# Editing a minibinder against a DUF4286 family protein

The target is a DUF4286 family protein from Lewinella sp. W8.

Target sequence: MSCLILWGKEPTIVGKLSNVRNKPLRMILYEVTVTVTEPQLEEKWLHWMKTVHIPDLLKTGLISSFDVKRLLEVDTLTYCFTYHFPDLRSYEAYREQHAPRLQQDTLDNFPNQLRASRRLFELM

Starting binder sequence: MSGLSKEEQRRVFEEFLREGKEAKSRGERERIAALLQEFIAKMDSEVFRELMEEHGDDFYELFQ

Predicted complex (target, then binder):
């Protein structure tokens, strides 16, 4: 709330008090699963993800939230980045206006060093 | 952001992070994170990138 005073923005009602989770929301989850092919690359890649790539995605203004998970009980170095879009149109704008450049940035920085797969979900 | 200087934007961002660290509940932290994301979309890109280099760990902690 004090940040809203400094920023002057009206409060956004989010959270458990309003039972917002029970409203029909059509969020889109864009899941990118990434395997790092060589262990020595992990630290450099994660640093780049945290300081450059994820910030670039957030700056598009199209993503409402995200999570990052490391896959356990496997022999690979595999991470799952799930970006939350408020609706399908927001995801489509991301795909059309931003995704090619952002994916190219990854290829430019880590050529042949990552394997990635992508899934798209609608949250029911 | 047409009303905020780069230095003012830095102070607002840092205040969001401080409030997130001081949040007393998960719900409060999630609310702070959502508001920060709305602010980020409007921030100067260079200022945001510099803040992520300086405060990245605190930023990501807010989303846990």
């Amino acid at each position: 709330m004090s940040c809203l005073i400094l920023w002057g923005k009206e409060p956004t009602i989010v959270g458990k008090l309003s039972n917002v989770r029970n409203k029909p929301l059509r969020m889109i989850l864009y899941e990118v699963t990434v395997t790092v092919t060589e262990p020595q690359l992990e630290e450099k890649w994660l640093h780049w993800m945290k300081t450059v790539h994820i910030p670039d995605l957030l700056k598009t203004g199209l993503i409402s939230s995200f999570d990052v998970k490391r896959l356990l009980e496997v022999d690979t170095l595999t991470y799952c980045f799930t970006y939350h879009f408020p609706d399908l149109r927001s995801y489509e704008a991301y795909r059309e206006q931003h995704a090619p450049r952002l994916q190219q940035d990854t290829l430019d920085n880590f050529p042949n060093q990552l394997r990635a797969s992508r899934r798209l979900f609608e949250l029911m | 952001m047409s009303g905020l200087s780069k230095e003012e934007q830095r102070r607002v961002f840092e205040e969001f992070l401080r409030e997130g660290k001081e949040a007393k509940s998960r719900g409060e932290r999630e609310r702070i994170a959502a508001l920060l994301q709305e602010f980020i979309a409007k921030m100067d890109s260079e200022v945001f990138r510099e803040l992520m280099e300086e405060h990245g760990d605190d930023f990501y902690e807010l989303f846990q």

Every structure and effect described here comes from comparing computed models, and none has been measured.

## Trial 1: Y60→K

In which direction does Y60→K, in the binder's third helix, shift affinity for the target?

Prediction: Downward; affinity likely drops sharply.

The binder's Y60 rests against target K50, I54 and F66 and hydrogen bonds to the K50 backbone. With lysine there, the model cannot place the binder reliably. A flexible, charged chain is probably a poor substitute for a ring on this largely hydrophobic patch. Y60 stays.

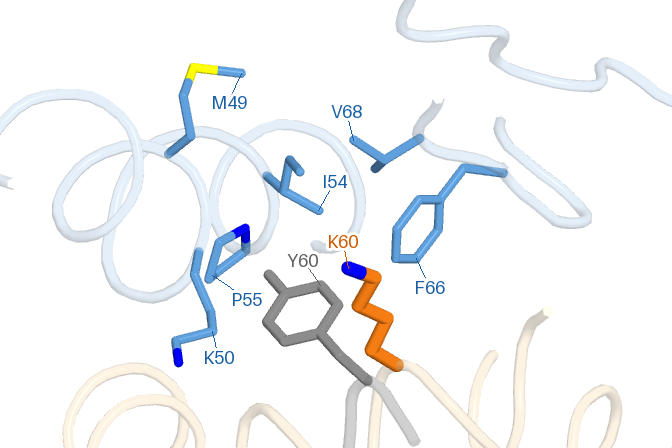
Y60→K near target K50, I54 and F66, with the old side chain gray, the new one orange and target residues blue. Only one of the repeated predictions is pictured each time, with dashes for its possible hydrogen bonds; a bond that most other predictions lack is treated as absent in the text.

## Trial 2: F48→L

Does F48→L, also in the third helix, disrupt association with the target?

Prediction: No, association is expected to be strongly promoted.

Phenylalanine touches target P55, whereas leucine reaches both P55 and K59. Elsewhere, binder V12 gains target L6, and binder F16 and E38 gain W7, although binder A41 loses its hydrogen bond to K59 and binder F59 leaves F66. The smaller hydrophobic side chain may let the helices settle more snugly. This becomes the best design so far.

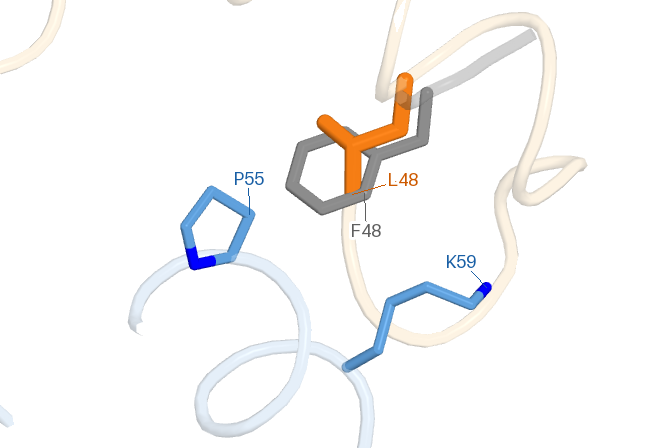
F48→L beside target P55 and K59.

## Trial 3: E15→L

Is E15→L, in the binder's first helix, predicted to strengthen or weaken binding?

Prediction: It is predicted to weaken binding.

The glutamate lies against target M1, C3 and L6. Leucine might seem suited to such nonpolar neighbors, yet it keeps no lasting contact. The binder shifts, and its V12 comes away from target L6 and W7. That repositioning may matter more than the glutamate's own contacts. E15 is retained.

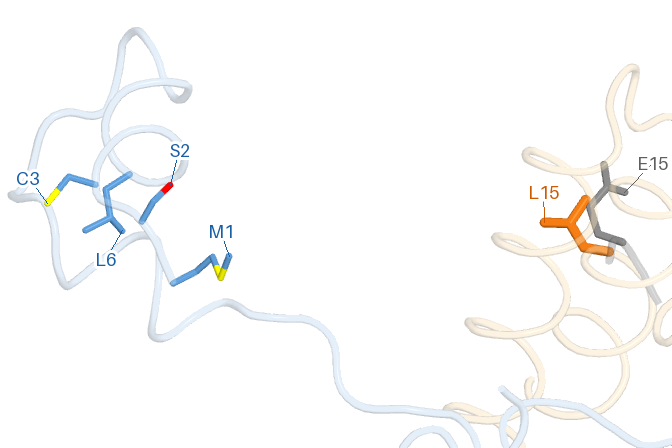
E15→L near target M1, S2, C3 and L6.

## Trial 4: S45→Y

With S45→Y in its third helix, does the binder hold the target less or more avidly than the best design so far?

Prediction: Less avidly, according to the model.

Serine only grazes target K59. Tyrosine reaches target D56, leaning on it and forming a hydrogen bond, but binder V12 and E15 lose contacts with the target's N-terminal helix. Making room for the ring may cost more than the bond returns. The edit is dropped.

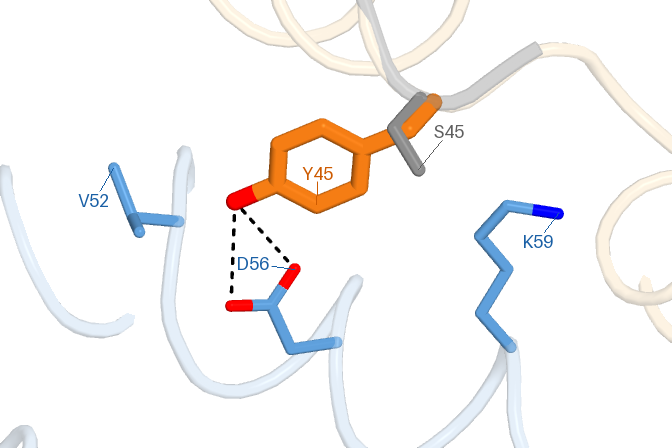
S45→Y near target V52, D56 and K59.

## Trial 5: V12→P

Would V12→P, in the binder's first helix, help or hurt the interaction?

Prediction: It is expected to hurt.

Valine nestles against target L6 and W7, while proline holds neither. The binder moves, and its E15 and F16 lose target C3. Proline lacks the backbone NH that a helix uses for hydrogen bonding, so it may distort this segment. V12 stays.

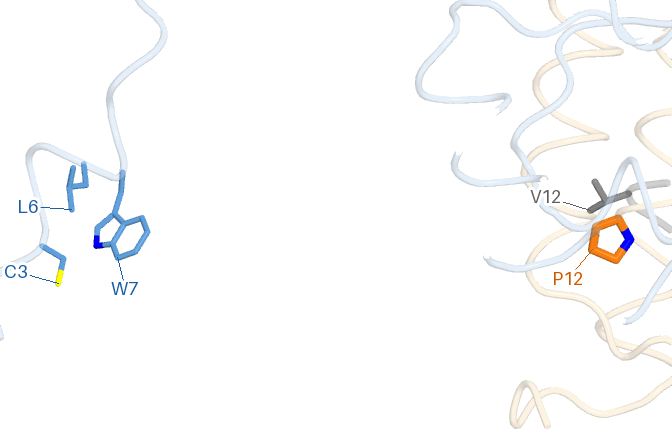
V12→P near target C3, L6 and W7.

## Trial 6: S45→T

Which way does S45→T, in the binder's third helix, move affinity?

Prediction: Neither way; affinity is likely about unchanged.

Like serine, threonine merely brushes target K59. Binder V12 and F16 lose contacts around target W7 with no evident penalty, so the similar losses with tyrosine cannot fully explain that result. This position seems to accept a small side chain more readily than a bulky one. Serine remains.

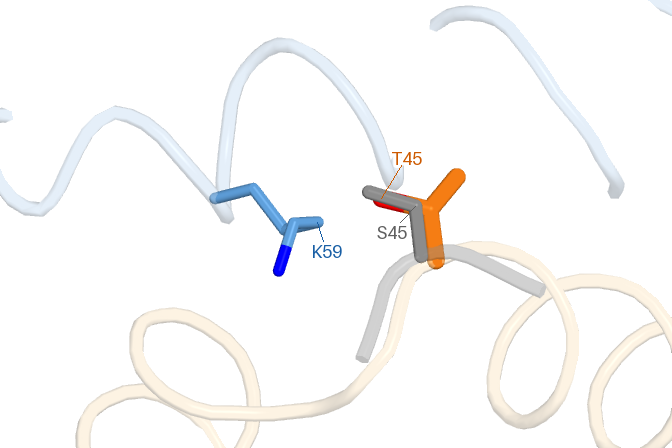
S45→T beside target K59.

## Trial 7: F63→Y

Does F63→Y, near the end of the binder's third helix, disrupt association?

Prediction: No, the model has association improving.

Either ring sits against target F66. With tyrosine, binder F59 regains F66, and binder Q37 meets target L58 and hydrogen bonds to the I63 backbone. The added hydroxyl has no modelled partner on the target, so the benefit may be indirect. The best design so far now carries F48→L and F63→Y.

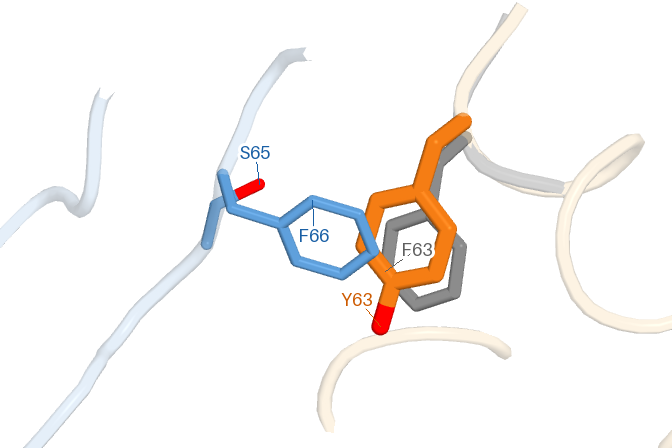
F63→Y beside target S65 and F66.

## Trial 8: E15→I

Should E15→I, in the binder's first helix, strengthen or weaken binding?

Prediction: Neither; predicted binding stays about the same.

In the current design, E15 touches target M1, C3 and L6 and hydrogen bonds to the M1 backbone. Isoleucine gives all of this up at little apparent cost. Leucine fared worse, but on an earlier design and with the binder displaced, so hydrophobicity alone is unlikely to explain the difference. E15 stays.

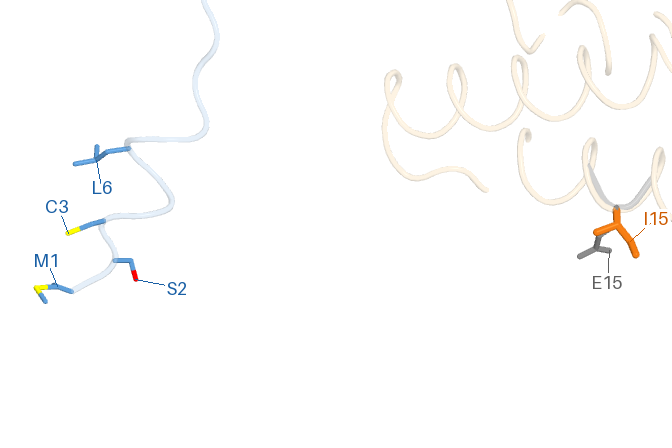
E15→I near target M1, S2, C3 and L6.

## Trial 9: F59→A

Does F59→A, in the third helix, make the binder associate less or more avidly than the best design so far?

Prediction: Much less avidly, in the model.

The binder's F59 spans target L58 and F66, and alanine keeps hold of neither. Removing the ring probably leaves a gap over this hydrophobic surface, which a new contact between binder Y63 and target S65 does not offset. F59 is kept.

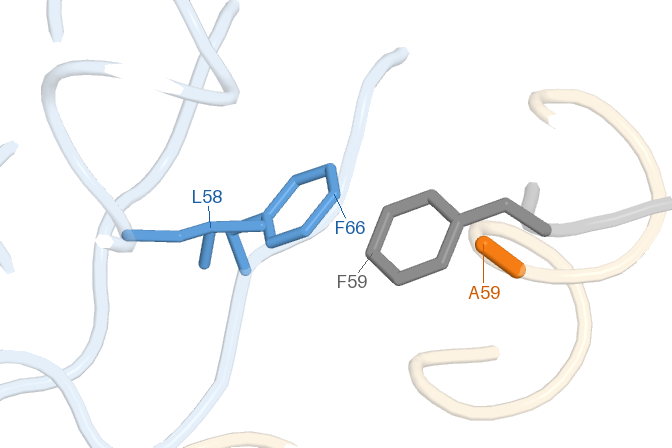
F59→A near target L58 and F66.

## Trial 10: F16→W

Would F16→W, in the binder's first helix, help or hurt?

Prediction: Neither, really; the computed interaction is similar.

Phenylalanine contacts target C3 and W7, while the larger tryptophan finds no stable partner. Binder V12 also lets go of target L6 and W7. Compared with the ring at binder position 59, this one appears to contribute little. The edit is not adopted.

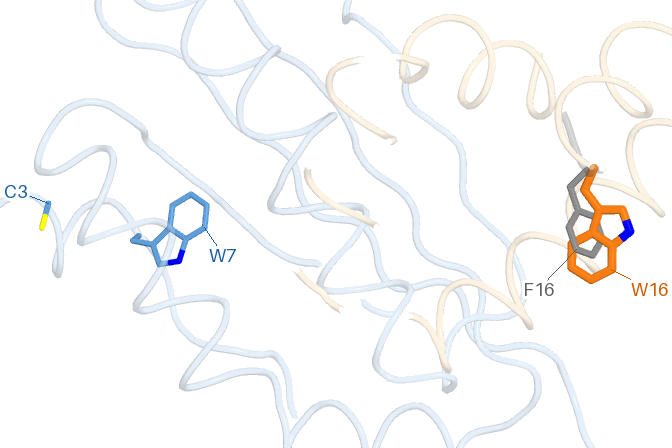
F16→W near target C3 and W7.

## Trial 11: Y60→D

In which direction does Y60→D, in the binder's third helix, shift affinity?

Prediction: Downward; affinity likely falls a long way.

Aspartate forms a salt bridge with target K50, but the tyrosine's backbone hydrogen bond and its packing against K50, I54 and F66 disappear, and the binder shifts. Both charges fare badly here, suggesting that the site needs the ring's broad surface more than a charge partner. Y60 stays.

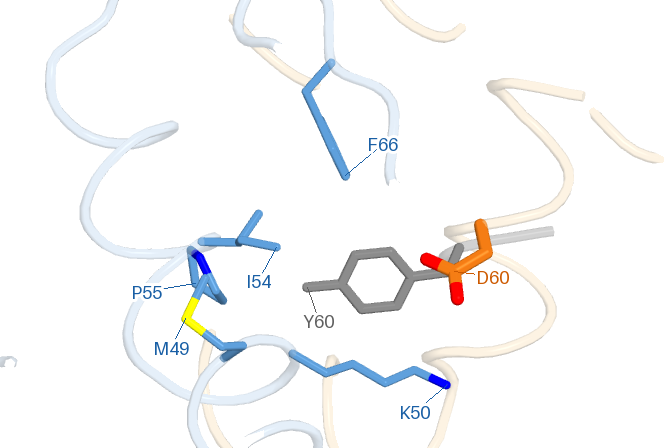
Y60→D near target K50, I54 and F66.

## Trial 12: L4→Y

Does L4→Y, in the binder's N-terminal loop, disrupt association?

Prediction: No, modelled association is essentially unaffected.

Leucine touches target W7, but tyrosine settles nowhere on the target. The salt bridge between binder E38 and target K9 also goes. Both contacts are probably peripheral, as is common for flexible ends and exposed charge pairs. Leucine remains.

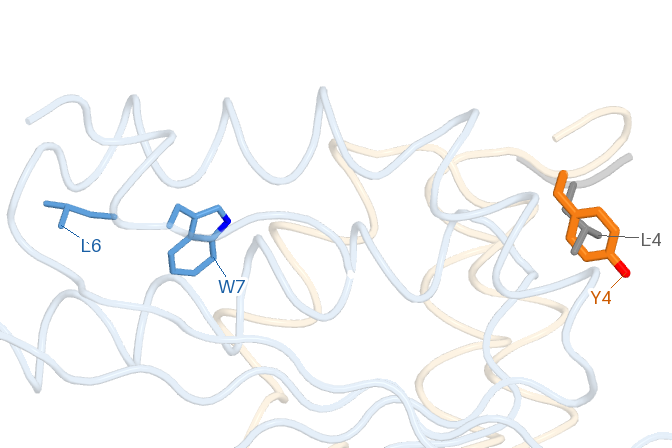
L4→Y near target L6 and W7.

## Trial 13: L35→F

Is L35→F, in the binder's second helix, predicted to strengthen or weaken binding?

Prediction: Neither; predicted binding is much as before.

Leucine contacts target L4, and phenylalanine extends that reach to target M1 and K9. Binder E19 also gains a hydrogen bond to the target's S2 backbone. The target's N-terminus may be too mobile to reward a wider footprint. L35 is retained.

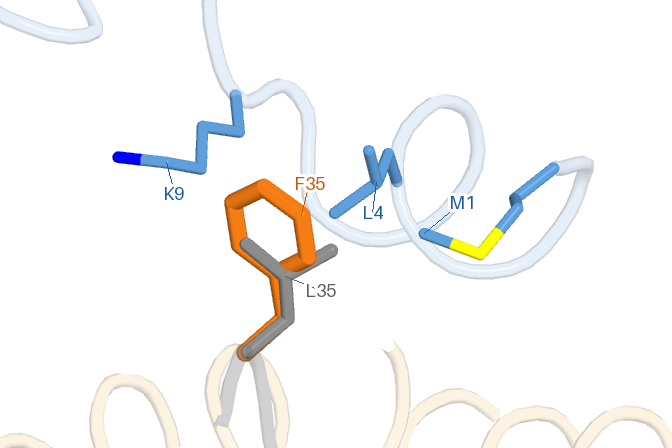
L35→F beside target M1, L4 and K9.

## Trial 14: M1→L

With M1→L at its first residue, does the binder associate less or more avidly than the best design so far?

Prediction: About equally avidly, by the model's estimate.

The binder's methionine lies on target W7, a contact leucine does not sustain. Meanwhile binder E15 trades target M1 for S2, and binder E19 hydrogen bonds to S2. This region seems able to adopt comparable arrangements. Methionine stays.

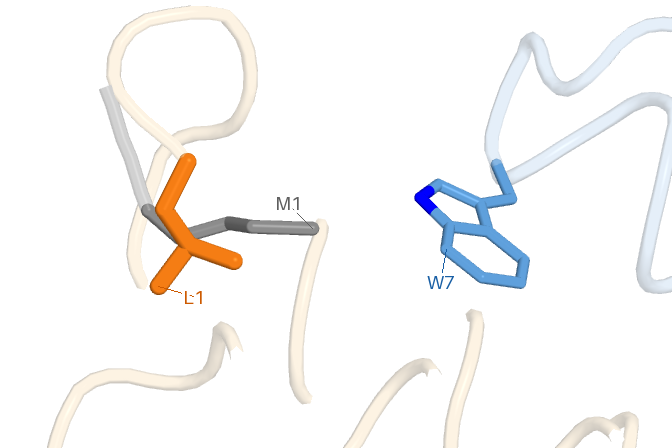
Binder M1→L near target W7.

## Trial 15: E15→D

Would E15→D, in the binder's first helix, help or hurt the interaction?

Prediction: Neither; little change is expected.

Aspartate keeps the charge but is shorter, and it loses the hydrogen bond to target M1 along with the packing on M1, C3 and L6. Since isoleucine gives a similar result, neither the charge nor these contacts appear essential in this design. E15 is kept.

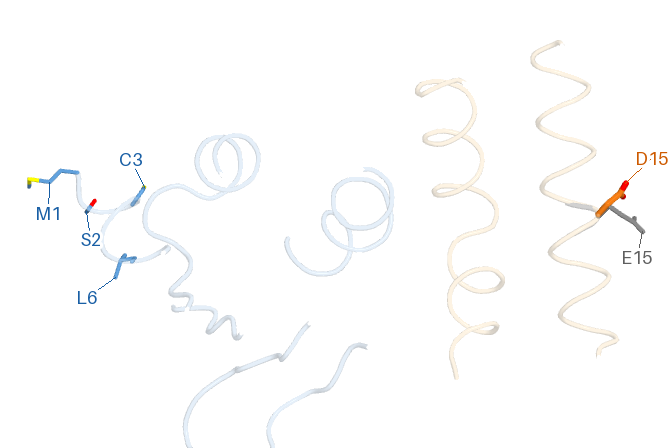
E15→D near target M1, S2, C3 and L6.

## Trial 16: A41→Q

Which way does A41→Q, in the binder's second helix, shift affinity?

Prediction: Neither way; affinity likely holds about level.

Alanine skims target L58, K59 and G61. The longer glutamine lies against K59 and G61 without adding a hydrogen bond, while binder F59 loses target F66. A small gain and a small loss may cancel. Alanine remains.

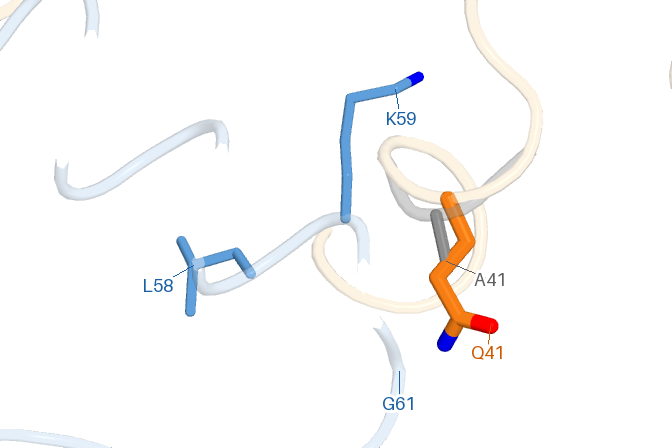
A41→Q beside target L58, K59 and G61.

## Trial 17: E19→P

Does E19→P, in the binder's first helix, disrupt association?

Prediction: No, association is expected to be about the same.

Glutamate touches target S2 and C3 and hydrogen bonds to the C3 backbone. Proline loses these contacts, and binder V12 leaves target L6 and W7. The contacts do not explain why proline is tolerated here but not at position 12. E19 stays.

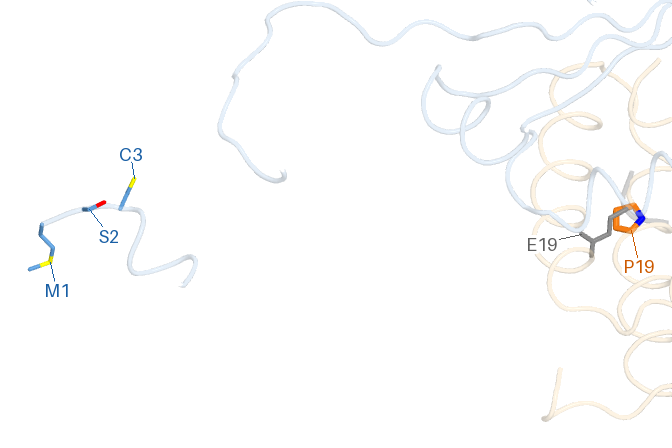
E19→P near target M1, S2 and C3.

## What this target wants from a binder

The best design overall carries F48→L and F63→Y and is predicted to bind far better than the starting one.

Final binder sequence: MSGLSKEEQRRVFEEFLREGKEAKSRGERERIAALLQEFIAKMDSEVLRELMEEHGDDFYELYQ

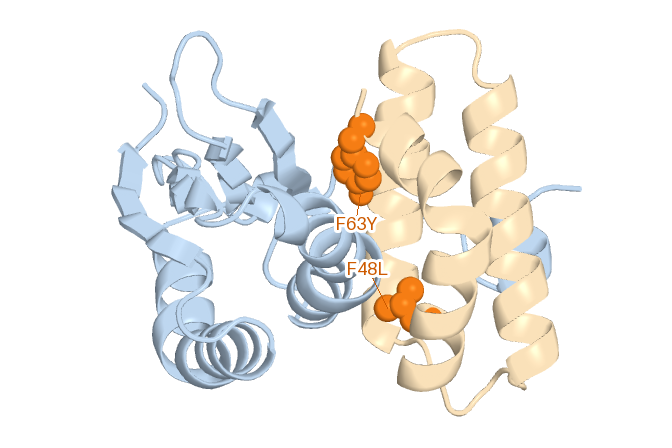
The final complex, with the target pale blue, the binder pale orange and the side chains that differ from the start as orange spheres.

The predictions favor an interface carried by the binder's third helix. It does best with aromatic rings at F59, over target L58 and F66, and at Y60, against target K50, I54 and F66. Leucine is preferred to phenylalanine at binder position 48, facing target P55 and K59, and tyrosine to phenylalanine at 63, beside target F66. The salt bridge from binder R49 to target D56 and the backbone hydrogen bonds from binder I40 and M43 to target K59 appear in both the starting and final models, though no trial tests them.

Contacts with the target's N-terminal segment look more negotiable: several can be lost at little predicted cost, and adding more brings no clear gain. The predictions argue against a charge at binder position 60, alanine at 59, a bulky ring at 45, proline at 12 and leucine at 15. They favor preserving the hydrophobic fit around target I54, P55, L58 and F66 over trading it for a new polar contact.